Student: What is the target, and where does the nanobody sit on it?

Tutor: It is a bacterial SET domain-containing protein, or possibly one domain of it. The site spans helix, strand and loop, mixing aromatic side chains with charged groups and exposed backbone. Every structure and binding outcome we discuss comes from computation rather than experiment.

Student: The target sequence is: MLKLASKVYLSSSKIPNSGRGVFAKENIKKGEIIEVAPILVLIYKDIVDTKWNLLFEYYFWMDDFIVLALGYGSLYNHSKNPNCKYKINREKKTITFTAIKDIKKDEEIVFNYKGTTNPKTPLWFER

The starting nanobody is: EVQLVESGGGVVQPGGSLRLSCVASRIDFDRDFFAWYRQTPGNQRDWLATIAKYDPKVYADSVKGRFTVSRDNAKNTVYLQMNSLRPEDTALYYCRDWRNDYWGQGTLVTVSS

Structure prediction before any mutation:
Amino acid sequence: MLKLASKVYLSSSKIPNSGRGVFAKENIKKGEIIEVAPILVLIYKDIVDTKWNLLFEYYFWMDDFIVLALGYGSLYNHSKNPNCKYKINREKKTITFTAIKDIKKDEEIVFNYKGTTNPKTPLWFER
Amino acid sequence: EVQLVESGGGVVQPGGSLRLSCVASRIDFDRDFFAWYRQTPGNQRDWLATIAKYDPKVYADSVKGRFTVSRDNAKNTVYLQMNSLRPEDTALYYCRDWRNDYWGQGTLVTVSS
């Protein structure tokens, strides 16, 4: 089930060189679902021979597939100190954003791109 | 002026290993997208692996489990670790800076007895 991000707004990010960011419109409690957005699922074959374009900045790069999130989904910025996590459900074609701590009104909502658990184990071997 | 310089190619026996390096001259290296391709005579460039912004990695099926892409942002370097090499891996290997559509000169890998 989709959930509109009714408690957020776009503004200029305070993170250097990050363009726009997604901000809390009101206080958001730890554990609250901020958004459940639809996603577009691409395979790497669709893009590996293309020229770079702006969409590359907004993709979620997963082990076996690529995601573009609709709604606010691809507009949240990365931070090493996240207040939000995401989870992709490939079967339902959704992405869920959940607060991992209390988020105050006007605080930027950020996630760690590297810190979210990928549901599949990577297939390559570290050497 | 952006430059990509590949190195680490050479001759190796089947089953052997090589590590390729791609040194890039860039300011915002950790936010850039790099990929490895290879080309055999006949003008086909085959995509092998991509290392995306902030280190996510993806591989072509033909090299999964044998090749590993990585990056060292402090050295502005992308690596391709190639293990369990086969004669069909013989090719000219290219590094690509995807954001700027620059290609290196290539480094030759030859796998033969």
């Amino acid at each position: 089930m989709l959930k509109l991000a009714s408690k957020v707004y776009l503004s200029s990010s305070k993170i250097p060189n990050s363009g726009r960011g997604v901000f809390a419109k009101e206080n958001i409690k730890k554990g609250e679902i901020i958004e459940v957005a639809p996603i577009l699922v691409l395979i790497y074959k669709d893009i590996v021979d293309t020229k770079w374009n702006l969409l590359f900045e907004y993709y979620f790069w997963m082990d076996d597939f690529i995601v573009l999130a609709l709604g606010y989904g691809s507009l949240y910025n990365h931070s090493k100190n996240p207040n939000c996590k995401y989870k992709i459900n490939r079967e339902k074609k959704t992405i869920t954003f959940t607060a991992i701590k209390d988020i105050k009104k006007d605080e930027e909502i950020v996630f760690n791109y590297k810190g979210t658990t990928n549901p599949k184990t990577p297939l390559w071997f570290e050497r | 002026e952006v430059q990509l310089v590949e190195s680490g190619g050479g001759v190796v026996q089947p089953g052997g290993s090589l590590r390729l390096s791609c040194v890039a001259s860039r300011i915002d290296f950790d936010r850039d997208f790099f990929a490895w391709y290879r080309q055999t005579p006949g003008n086909q460039r085959d995509w092998l692996a991509t290392i995306a912004k902030y280190d996510p990695k993806v591989y072509a099926d033909s090299v999964k489990g044998r090749f590993t892409v990585s990056r060292d942002n402090a050295k502005n370097t992308v690596y391709l670790q190639m293990n369990s090499l086969r004669p069909e891996d013989t090719a000219l290997y290219y590094c690509r800076d995807w954001r700027n559509d620059y290609w290196g000169q290539g480094t030759l890998v030859t796998v033969s007895s």

Numbering runs sequentially along each chain, with no antibody scheme, and all swaps are in the binder. In CDR3, Arg99 lies against target Trp52 and forms a salt bridge with target Glu57. What does Arg99→Leu do?

Tutor: It is expected to reduce affinity, so the starting design remains the incumbent, our best so far. The mutant has no reliably modelled placement. Leucine may suit this spot poorly because its side chain offers neither charge nor hydrogen bonding.

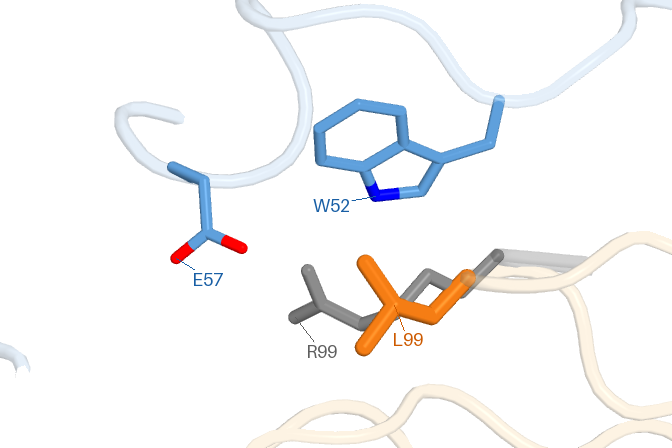
Arg99→Leu is shown with the old side chain in gray, the new one in orange, and target Trp52 and Glu57 in blue. Here and below, any dashes link polar atoms that lie close in one sampled model; the text counts only contacts that most of the models share.

Student: Binder Arg31 in CDR1 hydrogen-bonds to the backbone of target Asn17, while binder Lys57 in CDR2 has no consistent partner. What about Arg31→Phe with Lys57→Ser?

Tutor: Predicted binding is weaker, and neither swap is kept. The complex is too uncertain to read. Phenylalanine cannot supply arginine's hydrogen bond, but either swap could be responsible.

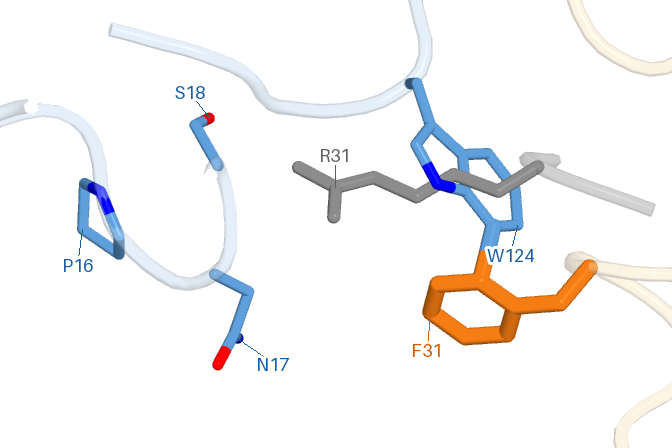
Arg31→Phe appears beside target Pro16, Asn17, Ser18 and Trp124.

Student: Binder Tyr59 in CDR2 makes no lasting contact with the target. How does Tyr59→Phe fare?

Tutor: Predicted affinity is essentially unchanged, so tyrosine stays. Phenylalanine also finds no regular partner, suggesting that the hydroxyl matters little to this interface.

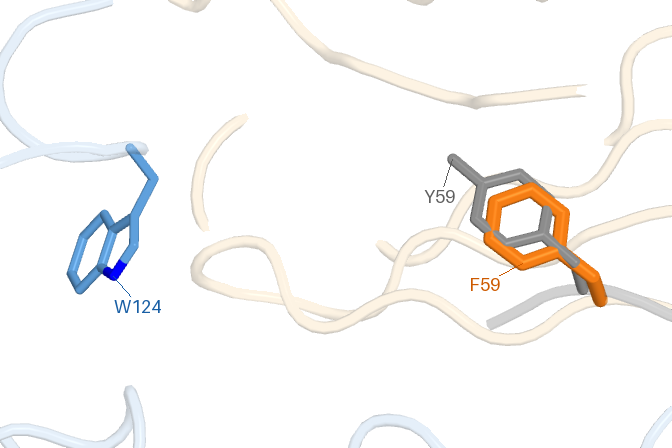
Tyr59→Phe is drawn with target Trp124.

Student: Binder Trp98 in CDR3 rests against target Val48 and Phe56 and hydrogen-bonds to the backbone of target Thr50. What happens with Trp98→Tyr?

Tutor: This is a predicted gain, and the mutant becomes the incumbent. Tyrosine hydrogen-bonds to the backbone of target Val48 instead, and fits against target Val48, Trp52 and Phe56. Binder Tyr54 also picks up target Tyr113. The smaller ring probably fits this hydrophobic patch while placing its hydroxyl within reach of the backbone.

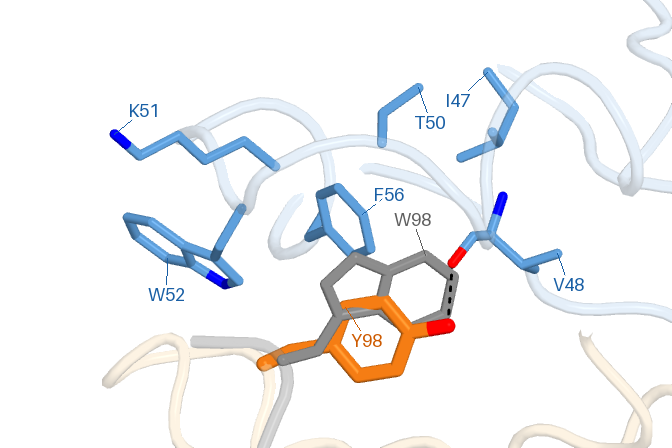
Trp98→Tyr is shown among target Val48, Thr50, Trp52 and Phe56.

Student: Binder Thr50 in CDR2 only grazes target Val48 and Trp61, and binder Tyr98 has the contacts just described. What if Thr50→Ala comes with Tyr98→Trp?

Tutor: The pair is expected to reduce affinity, and the incumbent stands. Alanine makes no persistent contact. Tryptophan meets target Ile47, Val48, Trp52 and Phe56 and bonds to the backbone of target Thr50, but binder Arg96 loses its own bond there, and binder Tyr37 lets go of target Asp49. Undoing the earlier swap plausibly contributes, though alanine's share is unknown.

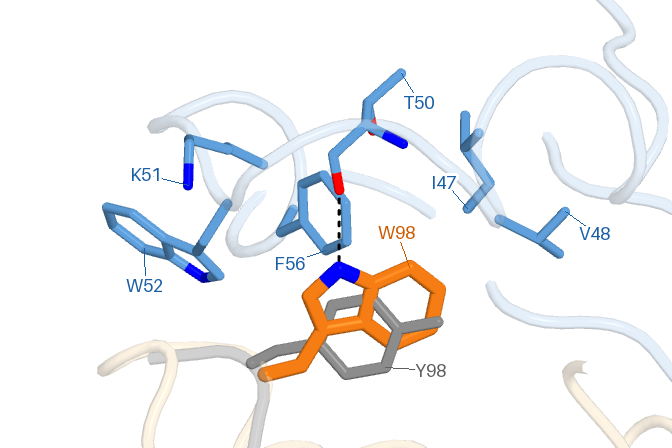
Tyr98→Trp appears with target Ile47, Val48, Thr50, Trp52 and Phe56.

Student: And Tyr98→Ala, replacing the ring that touches target Val48, Trp52 and Phe56?

Tutor: Predicted binding is much weaker, so tyrosine is retained. No dependable arrangement emerges for this mutant. A methyl group presumably can neither cover the patch nor replace the hydroxyl's hydrogen bond.

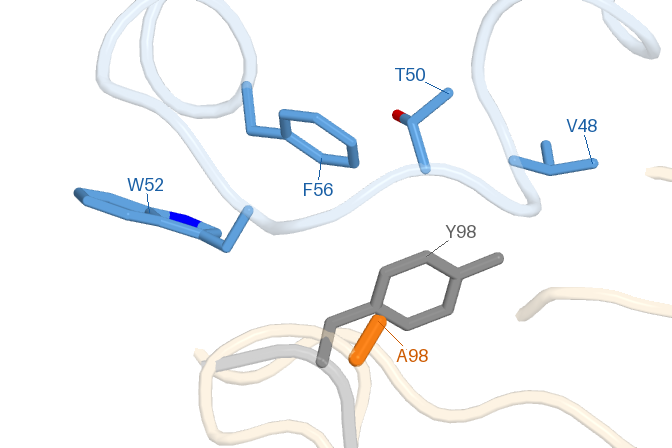
Tyr98→Ala is drawn against target Val48, Thr50, Trp52 and Phe56.

Student: Binder Ala52 in CDR2 sits against target Trp61. What comes of Ala52→Asn?

Tutor: Expected affinity stays about level, and alanine is kept. Asparagine still meets target Trp61, while binder Trp47 gains target Asp49 and binder Thr50 gains target Val48 and Trp61. A modest polar side chain seems tolerated, but the added contacts bring no clear benefit.

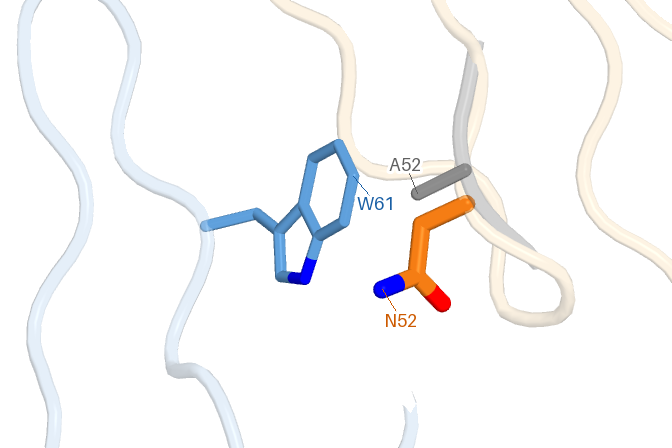
Ala52→Asn is shown next to target Trp61.

Student: Binder Phe33 in CDR1 contacts target Phe56 and Trp61, and binder Tyr54 in CDR2 contacts target His78 and Tyr113. How about Phe33→Thr with Tyr54→Ile?

Tutor: That brings a large predicted loss, and both swaps are dropped. Where the mutant would sit is unclear. Two short, branched side chains may fail to cover the aromatic surfaces the rings reached, but their effects cannot be separated.

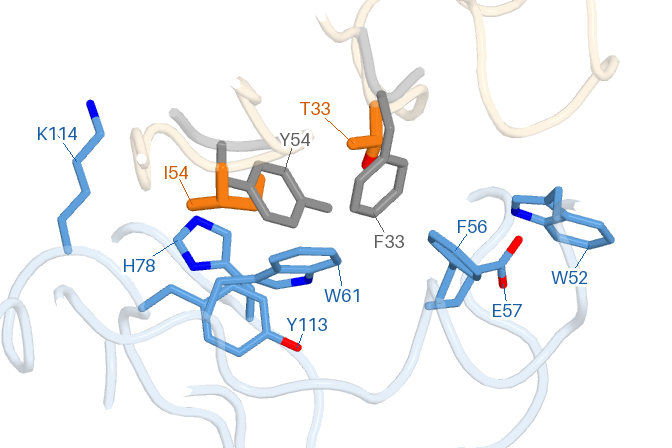
Phe33→Thr and Tyr54→Ile appear with target Phe56, Trp61, His78 and Tyr113.

Student: Binder Val58 in CDR2 touches target Tyr44 and Trp61. What does Val58→Leu give?

Tutor: There is no appreciable change in predicted binding, so the incumbent holds. Leucine keeps those partners and reaches target Asp63, Asp64 and Ile66. Placing hydrocarbon beside acidic groups may offset any benefit from the extra contact.

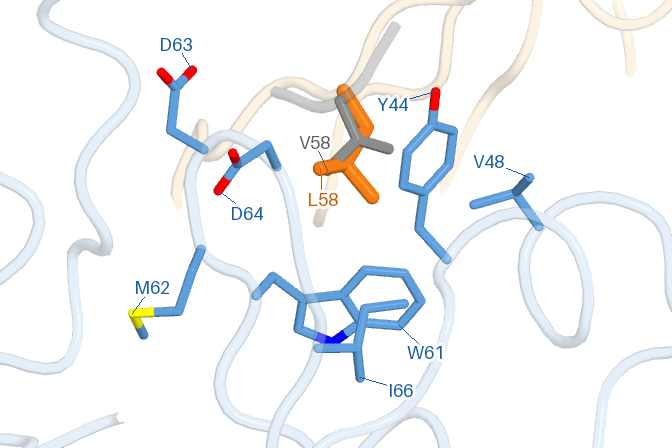
Val58→Leu is drawn among target Tyr44, Trp61, Asp63, Asp64 and Ile66.

Student: Returning to binder Arg99, with its contact to target Trp52 and salt bridge to target Glu57, what about Arg99→His?

Tutor: Modelled affinity is about the same, and arginine stays. Histidine gives up the salt bridge but both touches and hydrogen-bonds to target Trp52. The bridge therefore looks replaceable by another polar interaction, which leucine could not offer.

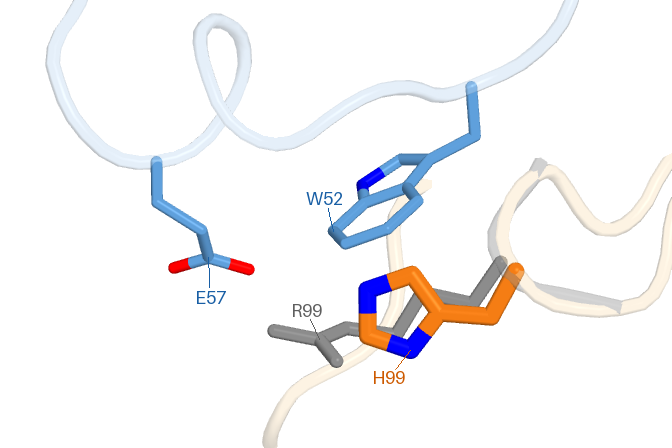
Arg99→His is shown beside target Trp52 and Glu57.

Student: What does Phe33→Met do where the binder's ring lies against target Phe56 and Trp61?

Tutor: It leaves predicted affinity roughly where it is, so it is not adopted. Methionine reaches the same target rings, which suggests that a long, flexible hydrophobic side chain can stand in for an aromatic one.

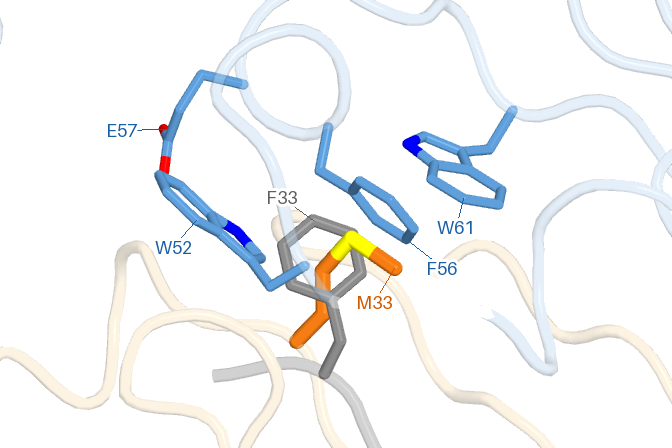
Phe33→Met appears with target Trp52, Phe56, Glu57 and Trp61.

Student: And Phe33→His, facing those same target rings?

Tutor: Predicted binding is again comparable, and phenylalanine remains. Histidine keeps contact with target Phe56 and Trp61 and adds a hydrogen bond to the backbone of target Phe56. That bond may just repay the cost of burying a more polar ring.

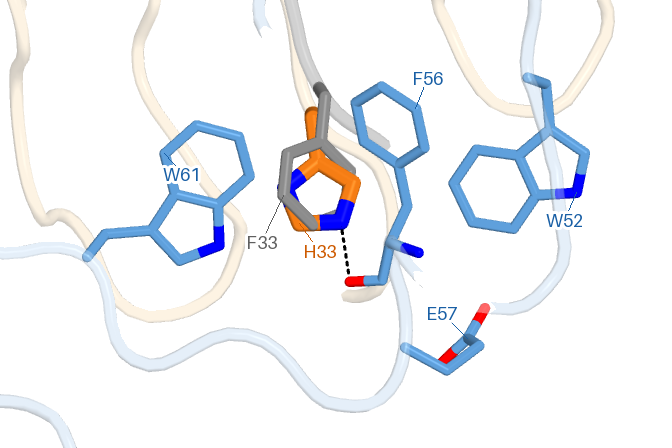
Phe33→His is drawn near target Trp52, Phe56, Glu57 and Trp61.

Student: How does Ala52→Phe fare, given alanine's contact with target Trp61?

Tutor: A loss is predicted, so alanine stays. Phenylalanine still touches target Trp61, but the binder's framework Trp47 loses target Tyr44. Since asparagine is tolerated, the likely problem is a ring bulky enough to disturb the neighbouring fit.

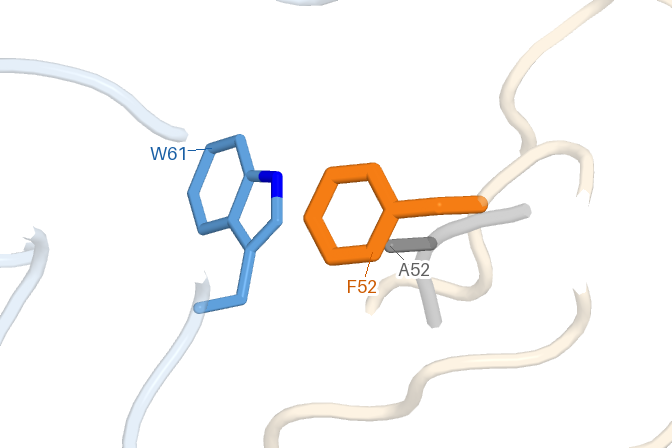
Ala52→Phe is shown against target Trp61.

Student: What about Val58→Gly, where valine meets target Tyr44 and Trp61?

Tutor: It is expected to enhance affinity, making this mutant the incumbent. Glycine only brushes target Tyr44 and Asp63. Binder Phe33 gains target Glu57 and binder Thr50 gains target Trp61, while binder Tyr37 no longer presses against target Asp49. These contacts do not readily explain the gain. With leucine adding nothing, perhaps side-chain contact matters less here than room or flexibility for the backbone to settle.

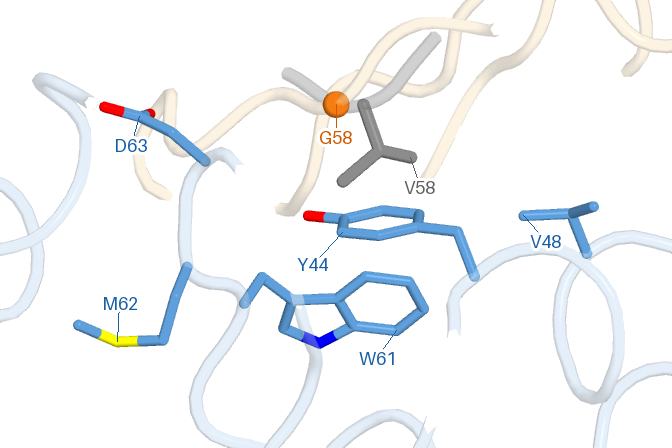
Val58→Gly appears among target Tyr44, Val48, Trp61, Met62 and Asp63.

Student: In CDR2, binder Lys53 forms a salt bridge with target Glu57, and binder Tyr54 leans on target His78 and Tyr113. What follows from Lys53→Arg with Tyr54→Leu?

Tutor: Predicted binding is stronger, and both swaps enter the incumbent. The nanobody shifts on the target. Arginine keeps the salt bridge and adds target Trp124. Leucine nestles against target Tyr113, Pro122 and Phe125, and its backbone hydrogen-bonds to target Lys114.

Elsewhere, binder Trp47 gains target Lys45 and Asp49, and binder Thr50 trades target Trp61 for Val48. Binder Phe33 loses target Glu57, and binder Tyr37 loses its bond to the backbone of target Val48. Arginine's flat charged group and leucine's hydrophobic branch may suit this ring-rich surface, but neither swap can be credited alone.

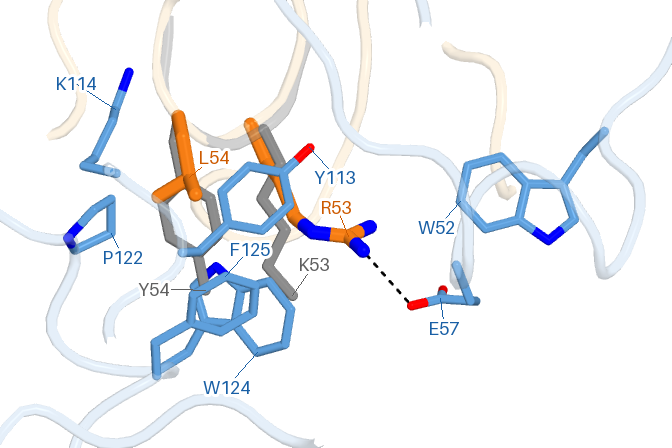
Lys53→Arg and Tyr54→Leu are shown, with the old binder laid onto the new pose, near target Glu57, Tyr113, Lys114, Pro122, Trp124 and Phe125.

Student: Binder Tyr98 still touches target Val48, Trp52 and Phe56 and bonds to the Val48 backbone. What does Tyr98→Asn do?

Tutor: Affinity is expected to fall, so tyrosine stays. Asparagine preserves the hydrogen bond but loses the hydrophobic contacts, implying that the bond alone is not enough.

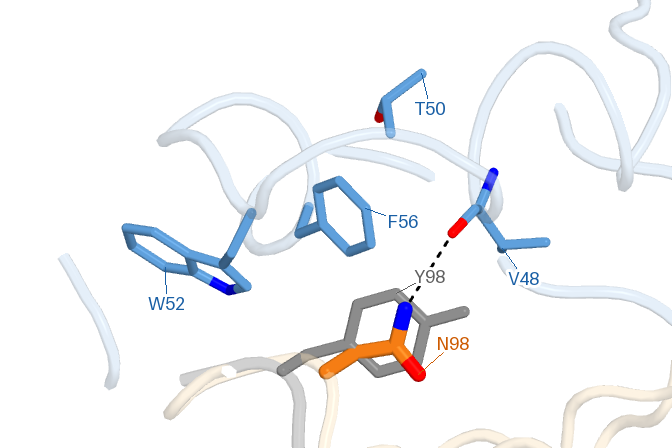
Tyr98→Asn is drawn with target Val48, Thr50, Trp52 and Phe56.

Student: Binder Phe33 now lies against target Trp52, Phe56 and Trp61. What about Phe33→Gly?

Tutor: The predicted loss is large, and the incumbent is unchanged. Glycine has no stable contact, and the nanobody moves. Binder Trp47 loses target Lys45 and Asp49, and binder Thr50 switches from target Val48 to Trp61. Binder Arg31 reaches target Asn17 and binder Tyr37 regains its backbone partner, target Val48, but these apparently cannot make up for emptying a space that phenylalanine, methionine or histidine can fill.

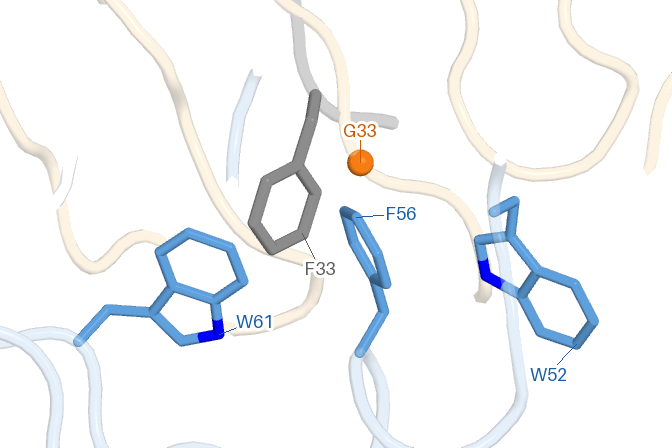
Phe33→Gly appears beside target Trp52, Phe56 and Trp61.

Student: Binder Asp55 in CDR2 just skims target Asp63, while binder Tyr98 holds target Val48, Trp52 and Phe56. How does Asp55→Lys with Tyr98→His fare?

Tutor: It is expected to reduce affinity sharply, and neither swap is carried forward. Despite its opposite charge, lysine makes only marginal contact with target Asp63. Histidine keeps the contact and backbone bond with target Val48 but loses target Trp52 and Phe56. Losing those rings is a plausible cause, although the charge reversal may contribute too.

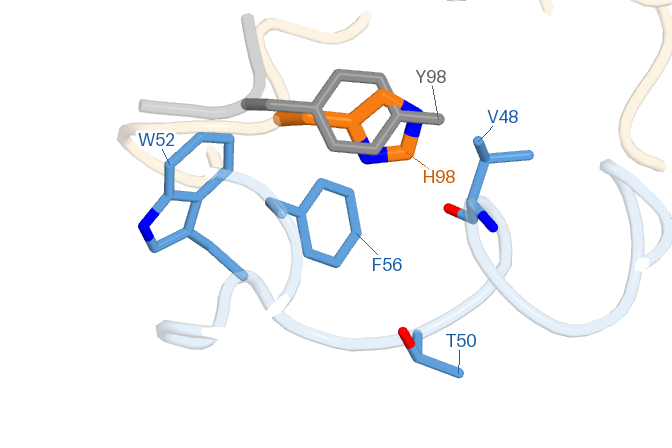
Tyr98→His is shown among target Val48, Thr50, Trp52 and Phe56.

Student: Which design comes out best overall?

Tutor: The one carrying Lys53→Arg, Tyr54→Leu, Val58→Gly and Trp98→Tyr. Its predicted binding is much stronger than the starting design's, and its interface is modelled with confidence. Its sequence is: EVQLVESGGGVVQPGGSLRLSCVASRIDFDRDFFAWYRQTPGNQRDWLATIARLDPKGYADSVKGRFTVSRDNAKNTVYLQMNSLRPEDTALYYCRDYRNDYWGQGTLVTVSS

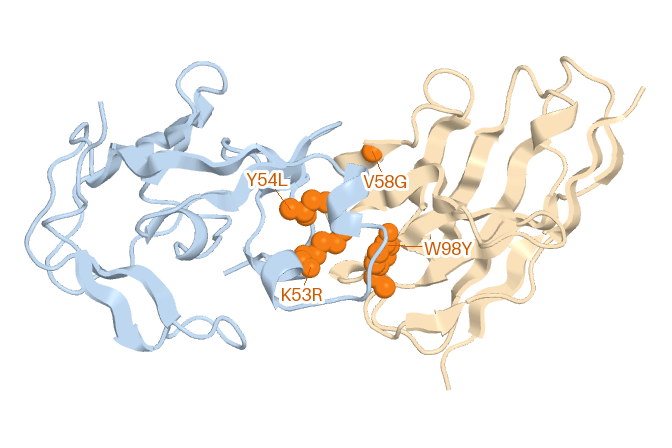
The whole final complex shows the target in pale blue and the binder in pale orange, with side chains that differ from the start as orange spheres.

Student: So what does this target want from a binder?

Tutor: The predictions favor covering the hydrophobic surface of target Val48, Trp52, Phe56 and Trp61 from binder positions 98 and 33. At 98, tyrosine does best, combining broad ring contact with a hydrogen bond to the target backbone. Position 33 appears to need bulk, with phenylalanine, methionine and histidine performing alike.

In CDR2, they favor a small residue at 52, glycine at 58, and Arg53 together with Leu54, which engage target Glu57 and the patch around target Tyr113, Pro122, Trp124 and Phe125. Binder position 99 accepts arginine or histidine beside target Trp52. In the final model, the binder's framework Tyr37 and Trp47 add support around target Asp49, while the backbone of binder Lys57 and the charge of binder Lys64 engage target Asp64.

They argue against shrinking binder position 98, stripping the side chain from 33, placing a large ring at 52, or putting leucine at 99. Extra contacts alone do not ensure stronger predicted binding.